# Nanobody mutations against a Rhizobium VapC toxin

The target is a type II toxin-antitoxin system VapC family toxin from an unclassified Rhizobium.

Target sequence: MIVDSCILIDVSRGNQAALNFLLHQNERPAISMLTVVEVMRGVRKTSEETLFRALFEKMACVPVDLDISLRAGEYLRRYGPSHGVDLVDAVIASTAISMQKPLATLNLKHFPMFPDLARPY

Starting nanobody, numbered sequentially along the chain: QVQLQESGGGLVQAGGSLRLSCAASGSIASFFSRGWYRQAPGKQRELVAVIIDKAQMSADSVKGRFTISRDNAKNTVYLQMDSLRPEDTAVYYCNAVEVGEGFESYWGQGTQVTVSS

Structure prediction before any mutation:
């Protein structure tokens, strides 16, 4: 499972459904390194930083390699203007393909390359 | 294998307090998270409170009334329940999550909490 930043943000806010989803995965959740950057940019308290560091330590943090980058570029060409797909969205989507893992996100409209995508909670 | 044992449930009047305990036994294990869940009749099990590393979080419905804490020396977590209400009536389960190939969940057998008006 590749997890988008919105789910981690919900966890940091004590969202019951997000916590229940994340803590009971059958395999280690994975995130893009760009998701780490996105989440840490928004940190405002030491307690949030401590939580996110503990989460990242136990997740699979996926670097952006050439294959991920090439596919993300194709997604930006295809979907960027029409669907509001930004760089981070494209990299996350490409990472899910490269890892052969489903994507978990609340922002379904940002991932038109996955037409059967559903909210995890 | 890890085993979790809850204690401290019972019958209490509204406005009262209870303290639940959950001792983990077996091998000494490093748990990623410890938590409390509850299930009322006809309802789905819901998270009440959780500790992830040093971060403590609780559901909005119990915030300010329930406090989760732990004693690492005894490998035990506690749920202090104050200002109890009839809607808090449920079976309370403790949970622990260990990190292996995935997130491995361990559950206690549950302890009944009944809050009378």

Every structure and effect described here is a computed prediction that no experiment has confirmed.

1. With the starting nanobody as the reference, what follows from mutating CDR3 phenylalanine 103 to serine? Predicted binding is essentially unchanged, so the reference stays. The ring lay against target Leu22, Leu23, Pro29 and Lys58. Serine gives up that surface but hydrogen-bonds to the backbone of target Gln25 and Asn26, and these polar contacts may offset the loss.

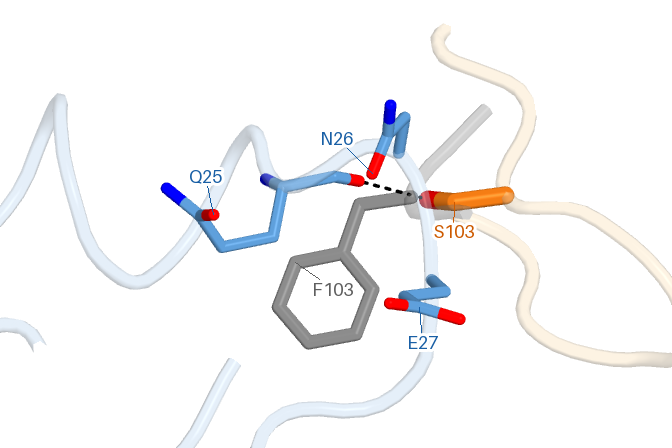
Phenylalanine 103 to serine near target Gln25, Asn26 and Glu27, with the old binder laid onto the new pose, the old side chain gray, the new one orange and target residues blue. Throughout, dashed lines are the polar contacts of just the one model drawn; only those that persist from model to model count as bonds in the text.

2. How does a variant fare with CDR2 valine 50 to isoleucine and CDR3 valine 97 to alanine? The calculation disfavors it. Binder Val50 rested on target Leu19, whereas isoleucine only grazes Leu23. Alanine loses the light contact Val97 had with target Leu23 and His24. Either mutation could loosen the hydrophobic fit.

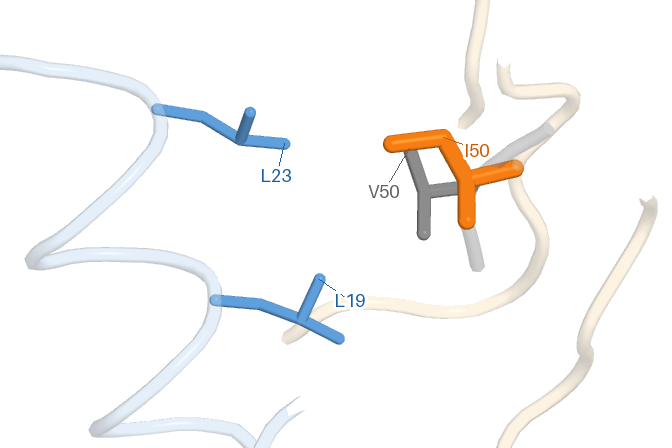
Valine 50 to isoleucine, with target Leu19 and Leu23.

3. What happens when CDR3 takes both glutamate 101 to tryptophan and phenylalanine 103 to glutamine? The variant is far less likely to bind, by the model, which cannot place it reliably. In the reference, binder Glu101 pairs backbones with target Arg28, and Phe103 covers the hydrophobic patch beside it. Serine was tolerated at 103, so losing the ring alone is an unconvincing explanation.

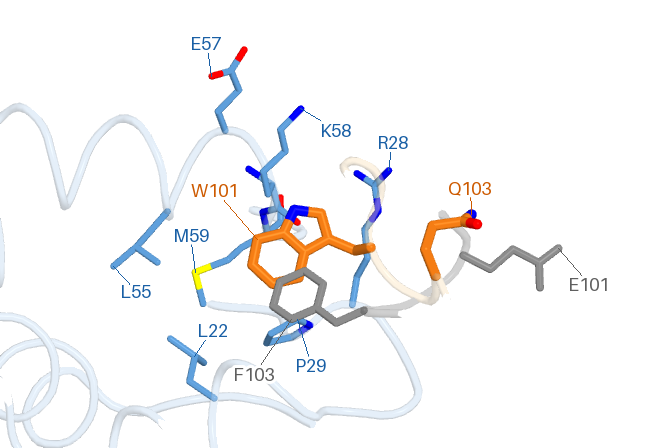
Glutamate 101 to tryptophan and phenylalanine 103 to glutamine, laid onto the earlier pose near target Leu22, Arg28, Pro29 and Lys58.

4. What is the effect of glycine 102 to glutamate, also in CDR3? Predicted binding is improved, and this variant becomes the reference. Glycine skimmed the target loop from Gln25 to Arg28, while glutamate makes no lasting contact. Elsewhere, binder Phe32 gains target Pro29 and Met59, and the backbone of binder Phe31 hydrogen-bonds to target Lys58, though Gly100 loses its bond to target Arg28. Replacing a flexible glycine may settle CDR3 and let the binder seat differently.

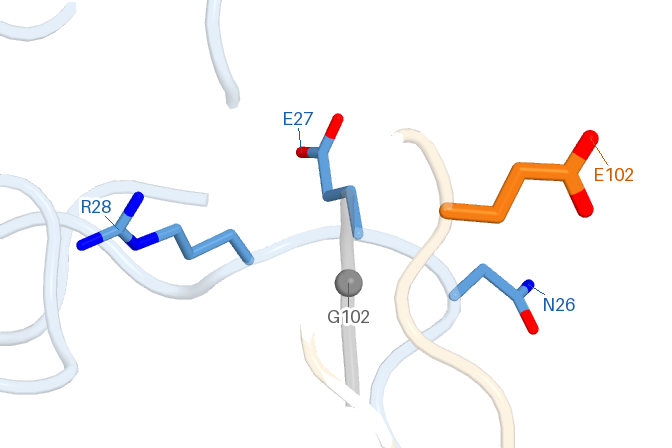
Glycine 102 to glutamate, with target Asn26, Glu27 and Arg28.

5. What do CDR1 serine 30 to alanine and CDR3 valine 99 to alanine do together? The modelled interaction gets stronger, and both mutations join the reference. Position 30 has no steady contact either way. Binder Ala99 withdraws almost entirely from target Arg28, which now forms a salt bridge and a backbone hydrogen bond with binder Glu101. The smaller side chain may make room for that pairing, although neither mutation is tested alone.

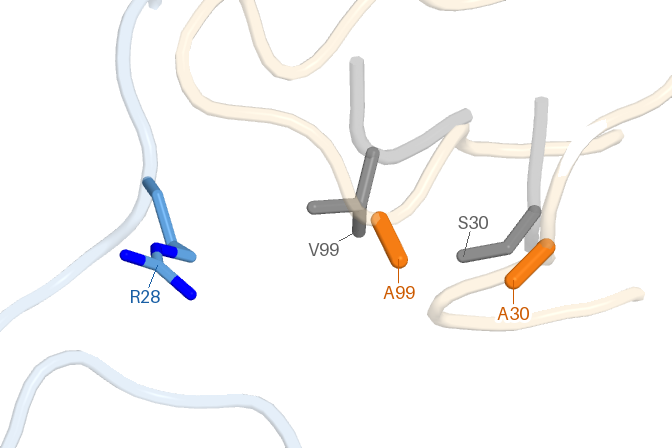
Valine 99 to alanine and serine 30 to alanine, with target Arg28.

6. How does the model respond to phenylalanine 103 to tryptophan? Predicted binding is reduced. The indole hydrogen-bonds to the backbone of target Leu22 and reaches Lys58, but leaves Leu23. Binder Phe31 and Ile52 lose target Lys58, and Phe32 loses Met59. The larger ring seems to gain its contacts at its neighbors' expense.

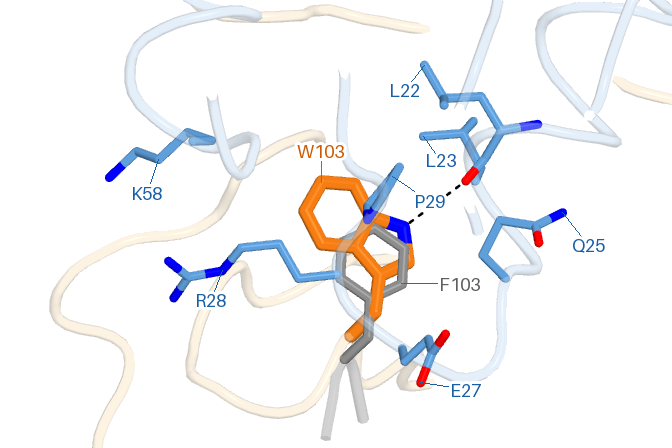
Phenylalanine 103 to tryptophan, with target Leu22, Leu23, Arg28, Pro29 and Lys58.

7. What about CDR1 serine 33 to threonine with phenylalanine 103 to asparagine? This pair is strongly disfavored by the calculation. Threonine settles against target Leu23, but asparagine trades the ring's broad contact for a backbone hydrogen bond with target Asn26. Binder Glu101 also loses its backbone pairing with target Arg28. Phe103 may matter more in this reference than at the start, or Thr33 may share the blame.

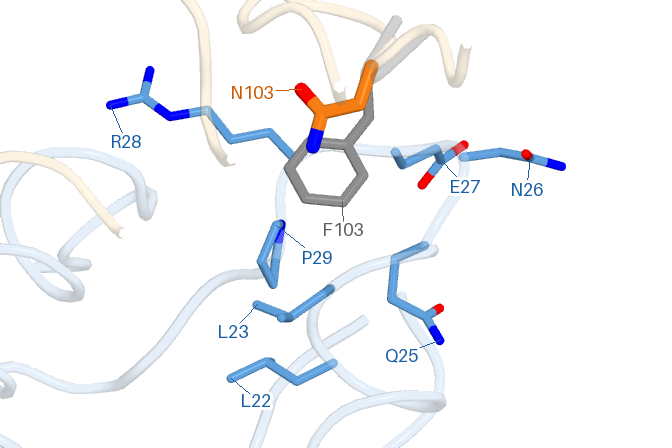
Phenylalanine 103 to asparagine, with target Leu22, Leu23 and the stretch from Gln25 to Pro29.

8. Where does CDR3 glutamate 104 to isoleucine lead? The modelled interaction gets much weaker. Neither side chain has a steady contact with the target, yet the backbone bond between binder Glu101 and target Arg28 disappears, as does the contact of binder Phe32 with target Met59. An indirect effect on loop shape is plausible.

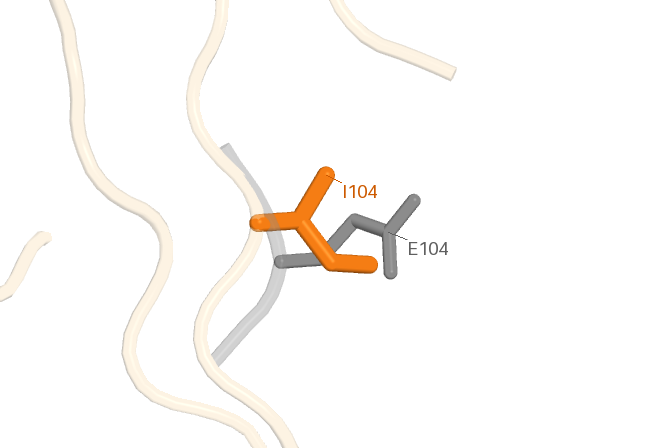
Glutamate 104 to isoleucine, with no target residue close enough to draw.

9. What comes of valine 97 to tryptophan? Predicted binding is sharply reduced, and no dependable arrangement of the complex emerges. Binder Val97 only brushes target Leu23. A bulky indole at the base of CDR3 probably crowds that helix or displaces the loop.

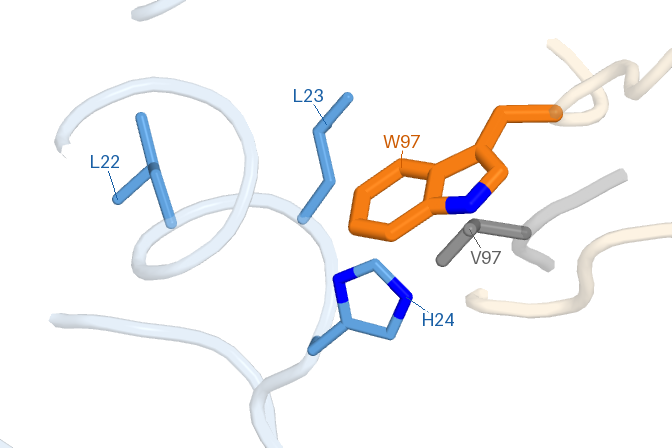
Valine 97 to tryptophan, with target Leu22, Leu23 and His24.

10. How do glutamate 101 to tyrosine and serine 105 to isoleucine affect CDR3's interaction? By the model, the variant is much less likely to bind, and its position on the target is uncertain. Tyrosine cannot reproduce the salt bridge to target Arg28, and isoleucine puts a hydrophobic group where serine lay near target His24. Either could contribute.

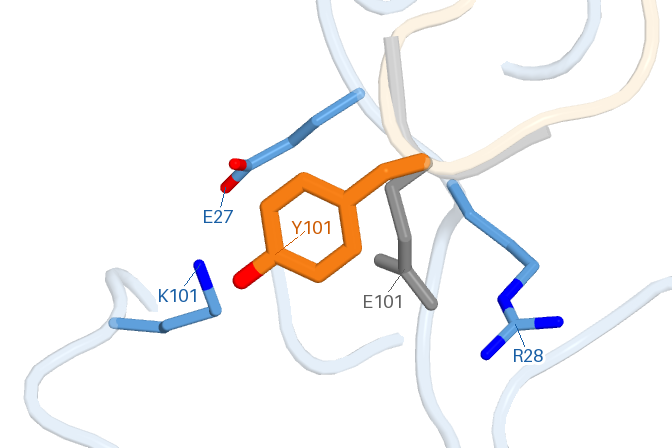
Glutamate 101 to tyrosine, with target Glu27, Arg28 and Lys101.

11. What does CDR1 phenylalanine 31 to isoleucine do? The calculation disfavors it heavily. The backbone hydrogen bond to target Lys58 survives, but binder Glu101 loses its salt bridge with target Arg28. The local contacts do not explain so large a drop, and the ring may instead support the binder's own loops.

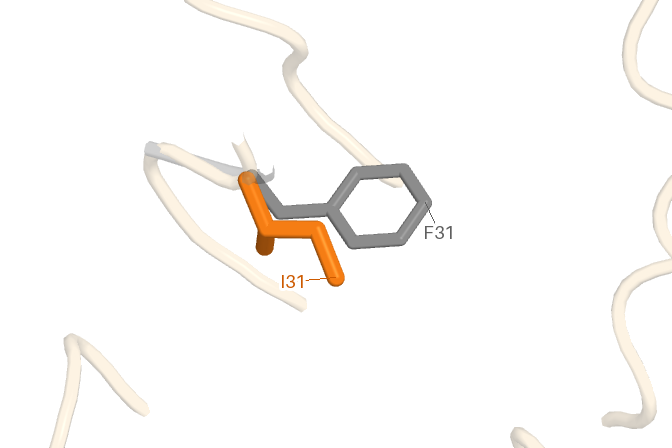
Phenylalanine 31 to isoleucine, with no target residue close enough to draw.

12. What is the result of CDR2 isoleucine 52 to tyrosine? Predicted binding falls steeply, and the model finds no convincing way to seat the variant. Isoleucine fits against target Leu55 and the long side chain of Lys58. A large ring with a polar tip presumably suits this helix face poorly.

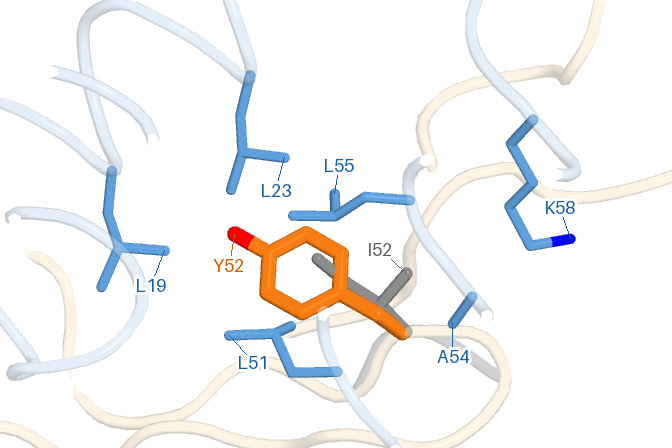
Isoleucine 52 to tyrosine, laid onto the earlier pose near target Leu23, Leu51, Ala54, Leu55 and Lys58.

13. And isoleucine 52 to leucine? The modelled interaction becomes far weaker. Leucine makes only glancing contact with target Leu23, Leu51, Ala54 and Leu55, and binder Phe32 also loses target Leu55. Since leucine matches isoleucine in size and hydrophobicity, the site appears to depend on shape, perhaps on branching close to the backbone.

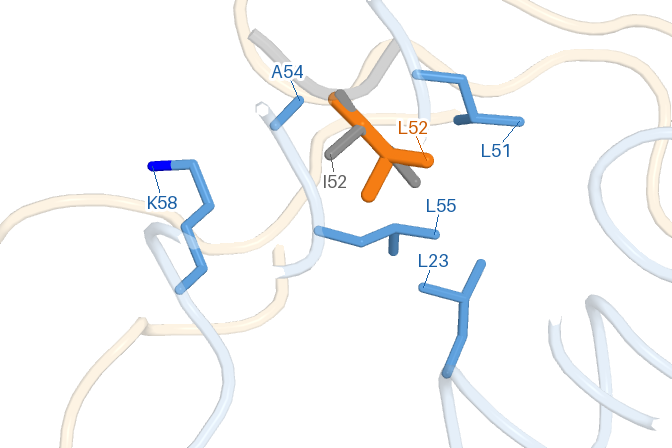
Isoleucine 52 to leucine, with target Leu23, Leu51, Ala54, Leu55 and Lys58.

14. How does glutamate 101 to proline combine with phenylalanine 103 to tryptophan? The variant is less likely to bind, by the model. Proline keeps the backbone bond to target Arg28 but has no charge for a salt bridge. Tryptophan again draws binder contacts away from target Lys58 and Met59. Because tryptophan alone was already disfavored, proline's share is unclear.

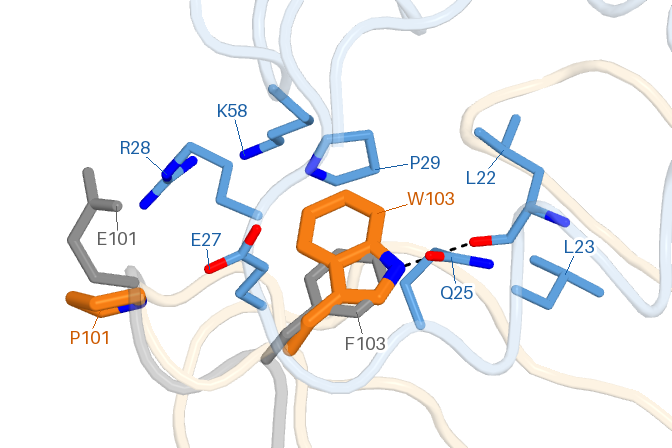
Phenylalanine 103 to tryptophan and glutamate 101 to proline, with target Leu22, Arg28, Pro29 and Lys58.

15. What happens in CDR2 with lysine 54 to glutamate and methionine 57 to isoleucine? The calculation favors this variant, making it the reference. Binder position 54 still just reaches target Thr50, and Ile57 keeps methionine's contacts with target Leu19 and Leu51. What is new is a salt bridge from binder Asp53 to target Lys58. The charge reversal next to Asp53 or the stiffer isoleucine could encourage it, but their effects cannot be separated.

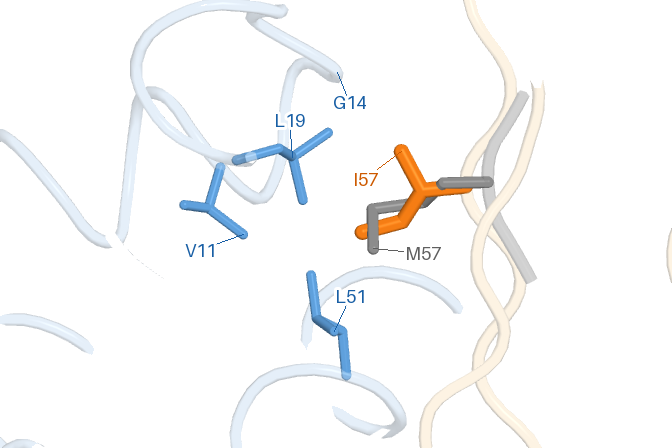
Methionine 57 to isoleucine, with target Val11, Gly14, Leu19 and Leu51.

16. How does phenylalanine 103 to tryptophan behave in this reference? Predicted binding is greatly reduced. The indole now contacts target Leu22 and hydrogen-bonds to the backbone of Lys58, while leaving Gln25 and Glu27. Once more, binder Phe31 and Ile52 lose target Lys58, and Phe32 loses Met59. This recurring pattern suggests that tryptophan is too large to share the site.

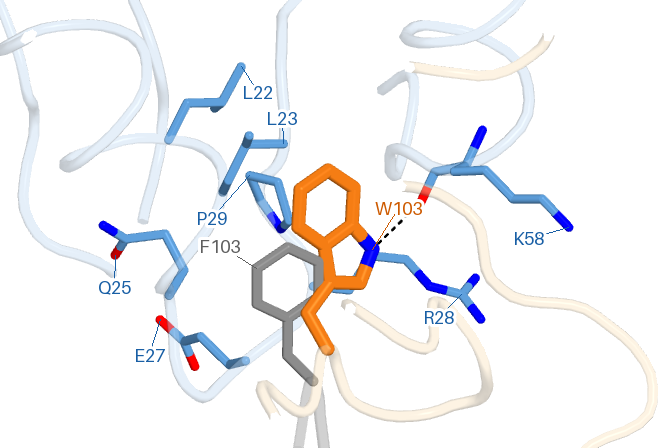
Phenylalanine 103 to tryptophan, with target Leu22, Leu23, Gln25, Glu27, Pro29 and Lys58.

17. What follows from CDR1 phenylalanine 32 to isoleucine with CDR2 alanine 59 to serine? The modelled interaction weakens. Binder Phe32 spanned target Leu23, Pro29, Leu55, Lys58 and Met59, whereas isoleucine reaches only Leu55 and Lys58. Serine loses a faint contact with target Gln16. Reduced hydrophobic coverage is the likelier cause, though it is not isolated here.

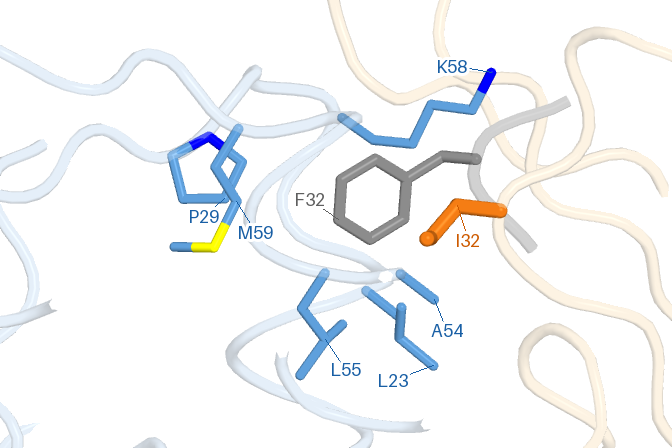
Phenylalanine 32 to isoleucine, with target Leu23, Pro29, Leu55, Lys58 and Met59.

18. What does asparagine 95 to tyrosine do at the start of CDR3? Predicted binding is about the same, and the reference stands. Asparagine hardly reached target His24. Tyrosine lies against it and hydrogen-bonds both to it and to the backbone of target Leu23. The contacts do not explain the lack of gain, though shedding water from these polar groups may cost what the new bonds return.

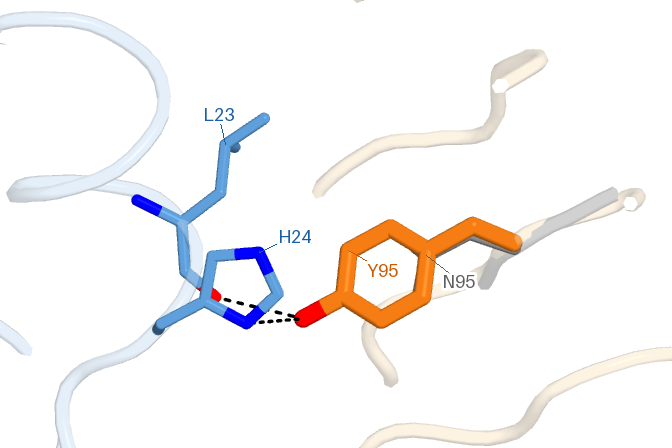
Asparagine 95 to tyrosine, with target Leu23 and His24.

19. How do CDR1 alanine 30 to glycine and CDR3 glutamate 98 to glutamine fare? The pair is disfavored by the calculation. Neither position holds a contact with the target, before or after. However, target Arg28 shifts from binder Glu101 to the backbone of Ala99 and Gly100, losing the salt bridge, and binder Phe103 leaves target Leu23. Added flexibility or the lost charge may rearrange the loops.

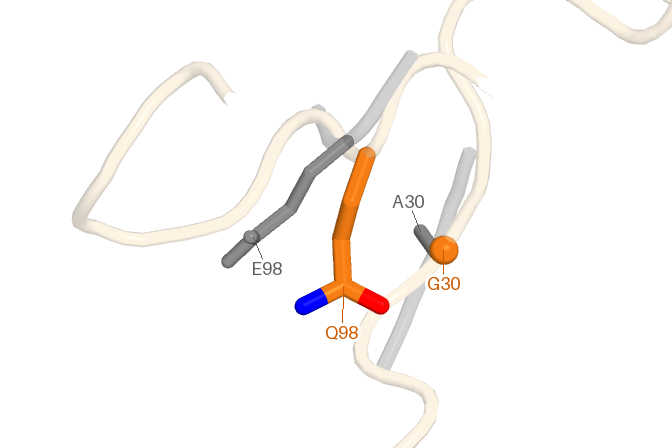
Alanine 30 to glycine and glutamate 98 to glutamine, with no target residue close enough to draw.

The best design is variant 15, which carries serine 30 to alanine, lysine 54 to glutamate, methionine 57 to isoleucine, valine 99 to alanine and glycine 102 to glutamate. Its interface is modelled with confidence, and its predicted binding is far better than that of the starting nanobody.

Final sequence: QVQLQESGGGLVQAGGSLRLSCAASGSIAAFFSRGWYRQAPGKQRELVAVIIDEAQISADSVKGRFTISRDNAKNTVYLQMDSLRPEDTAVYYCNAVEAGEEFESYWGQGTQVTVSS

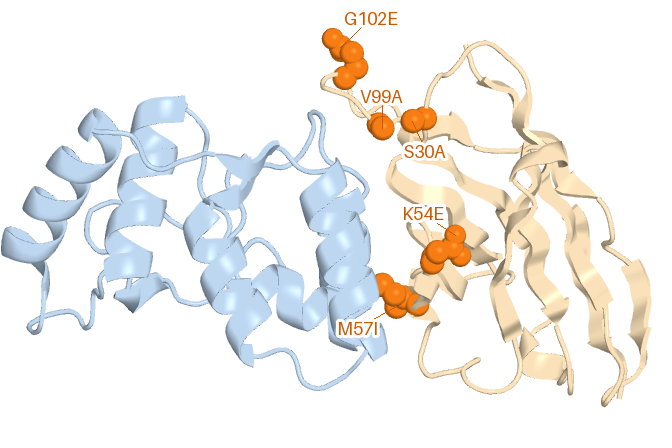
The whole final complex, with the target pale blue, the binder pale orange and the side chains that differ from the start as orange spheres.

Against this target, the predictions favor a closely fitted hydrophobic center. Binder Phe32 covers target Leu23, Pro29, Leu55 and Met59, while Phe103 lies along Leu23 and the loop running to Pro29. Branched aliphatic side chains at binder positions 50, 52 and 57 meet the target helices at Leu23, Lys58, and Leu19 with Leu51, respectively. From the framework, Leu47 rests on target Leu19, and Tyr37 and Trp107 engage His24.

At the rim, the predictions favor acidic partners for the target's basic residues: binder Glu101 for Arg28, and binder Asp53 for Lys58, despite the like charge of target Glu57 nearby. They also favor a small side chain at binder position 99, glutamate at 102, and keeping Phe31 and Glu104, all of which probably act indirectly.

The mutations to avoid, by the model, are tryptophan at binder position 97 or 103, tyrosine or leucine at 52, and isoleucine at 31 or 104. Aromatics at 101 and isoleucine at 32 are also suspect, though they appear only alongside other mutations. New contacts alone are not enough: the favored designs keep Phe32 seated against the target and hold its Arg28 and Lys58 together.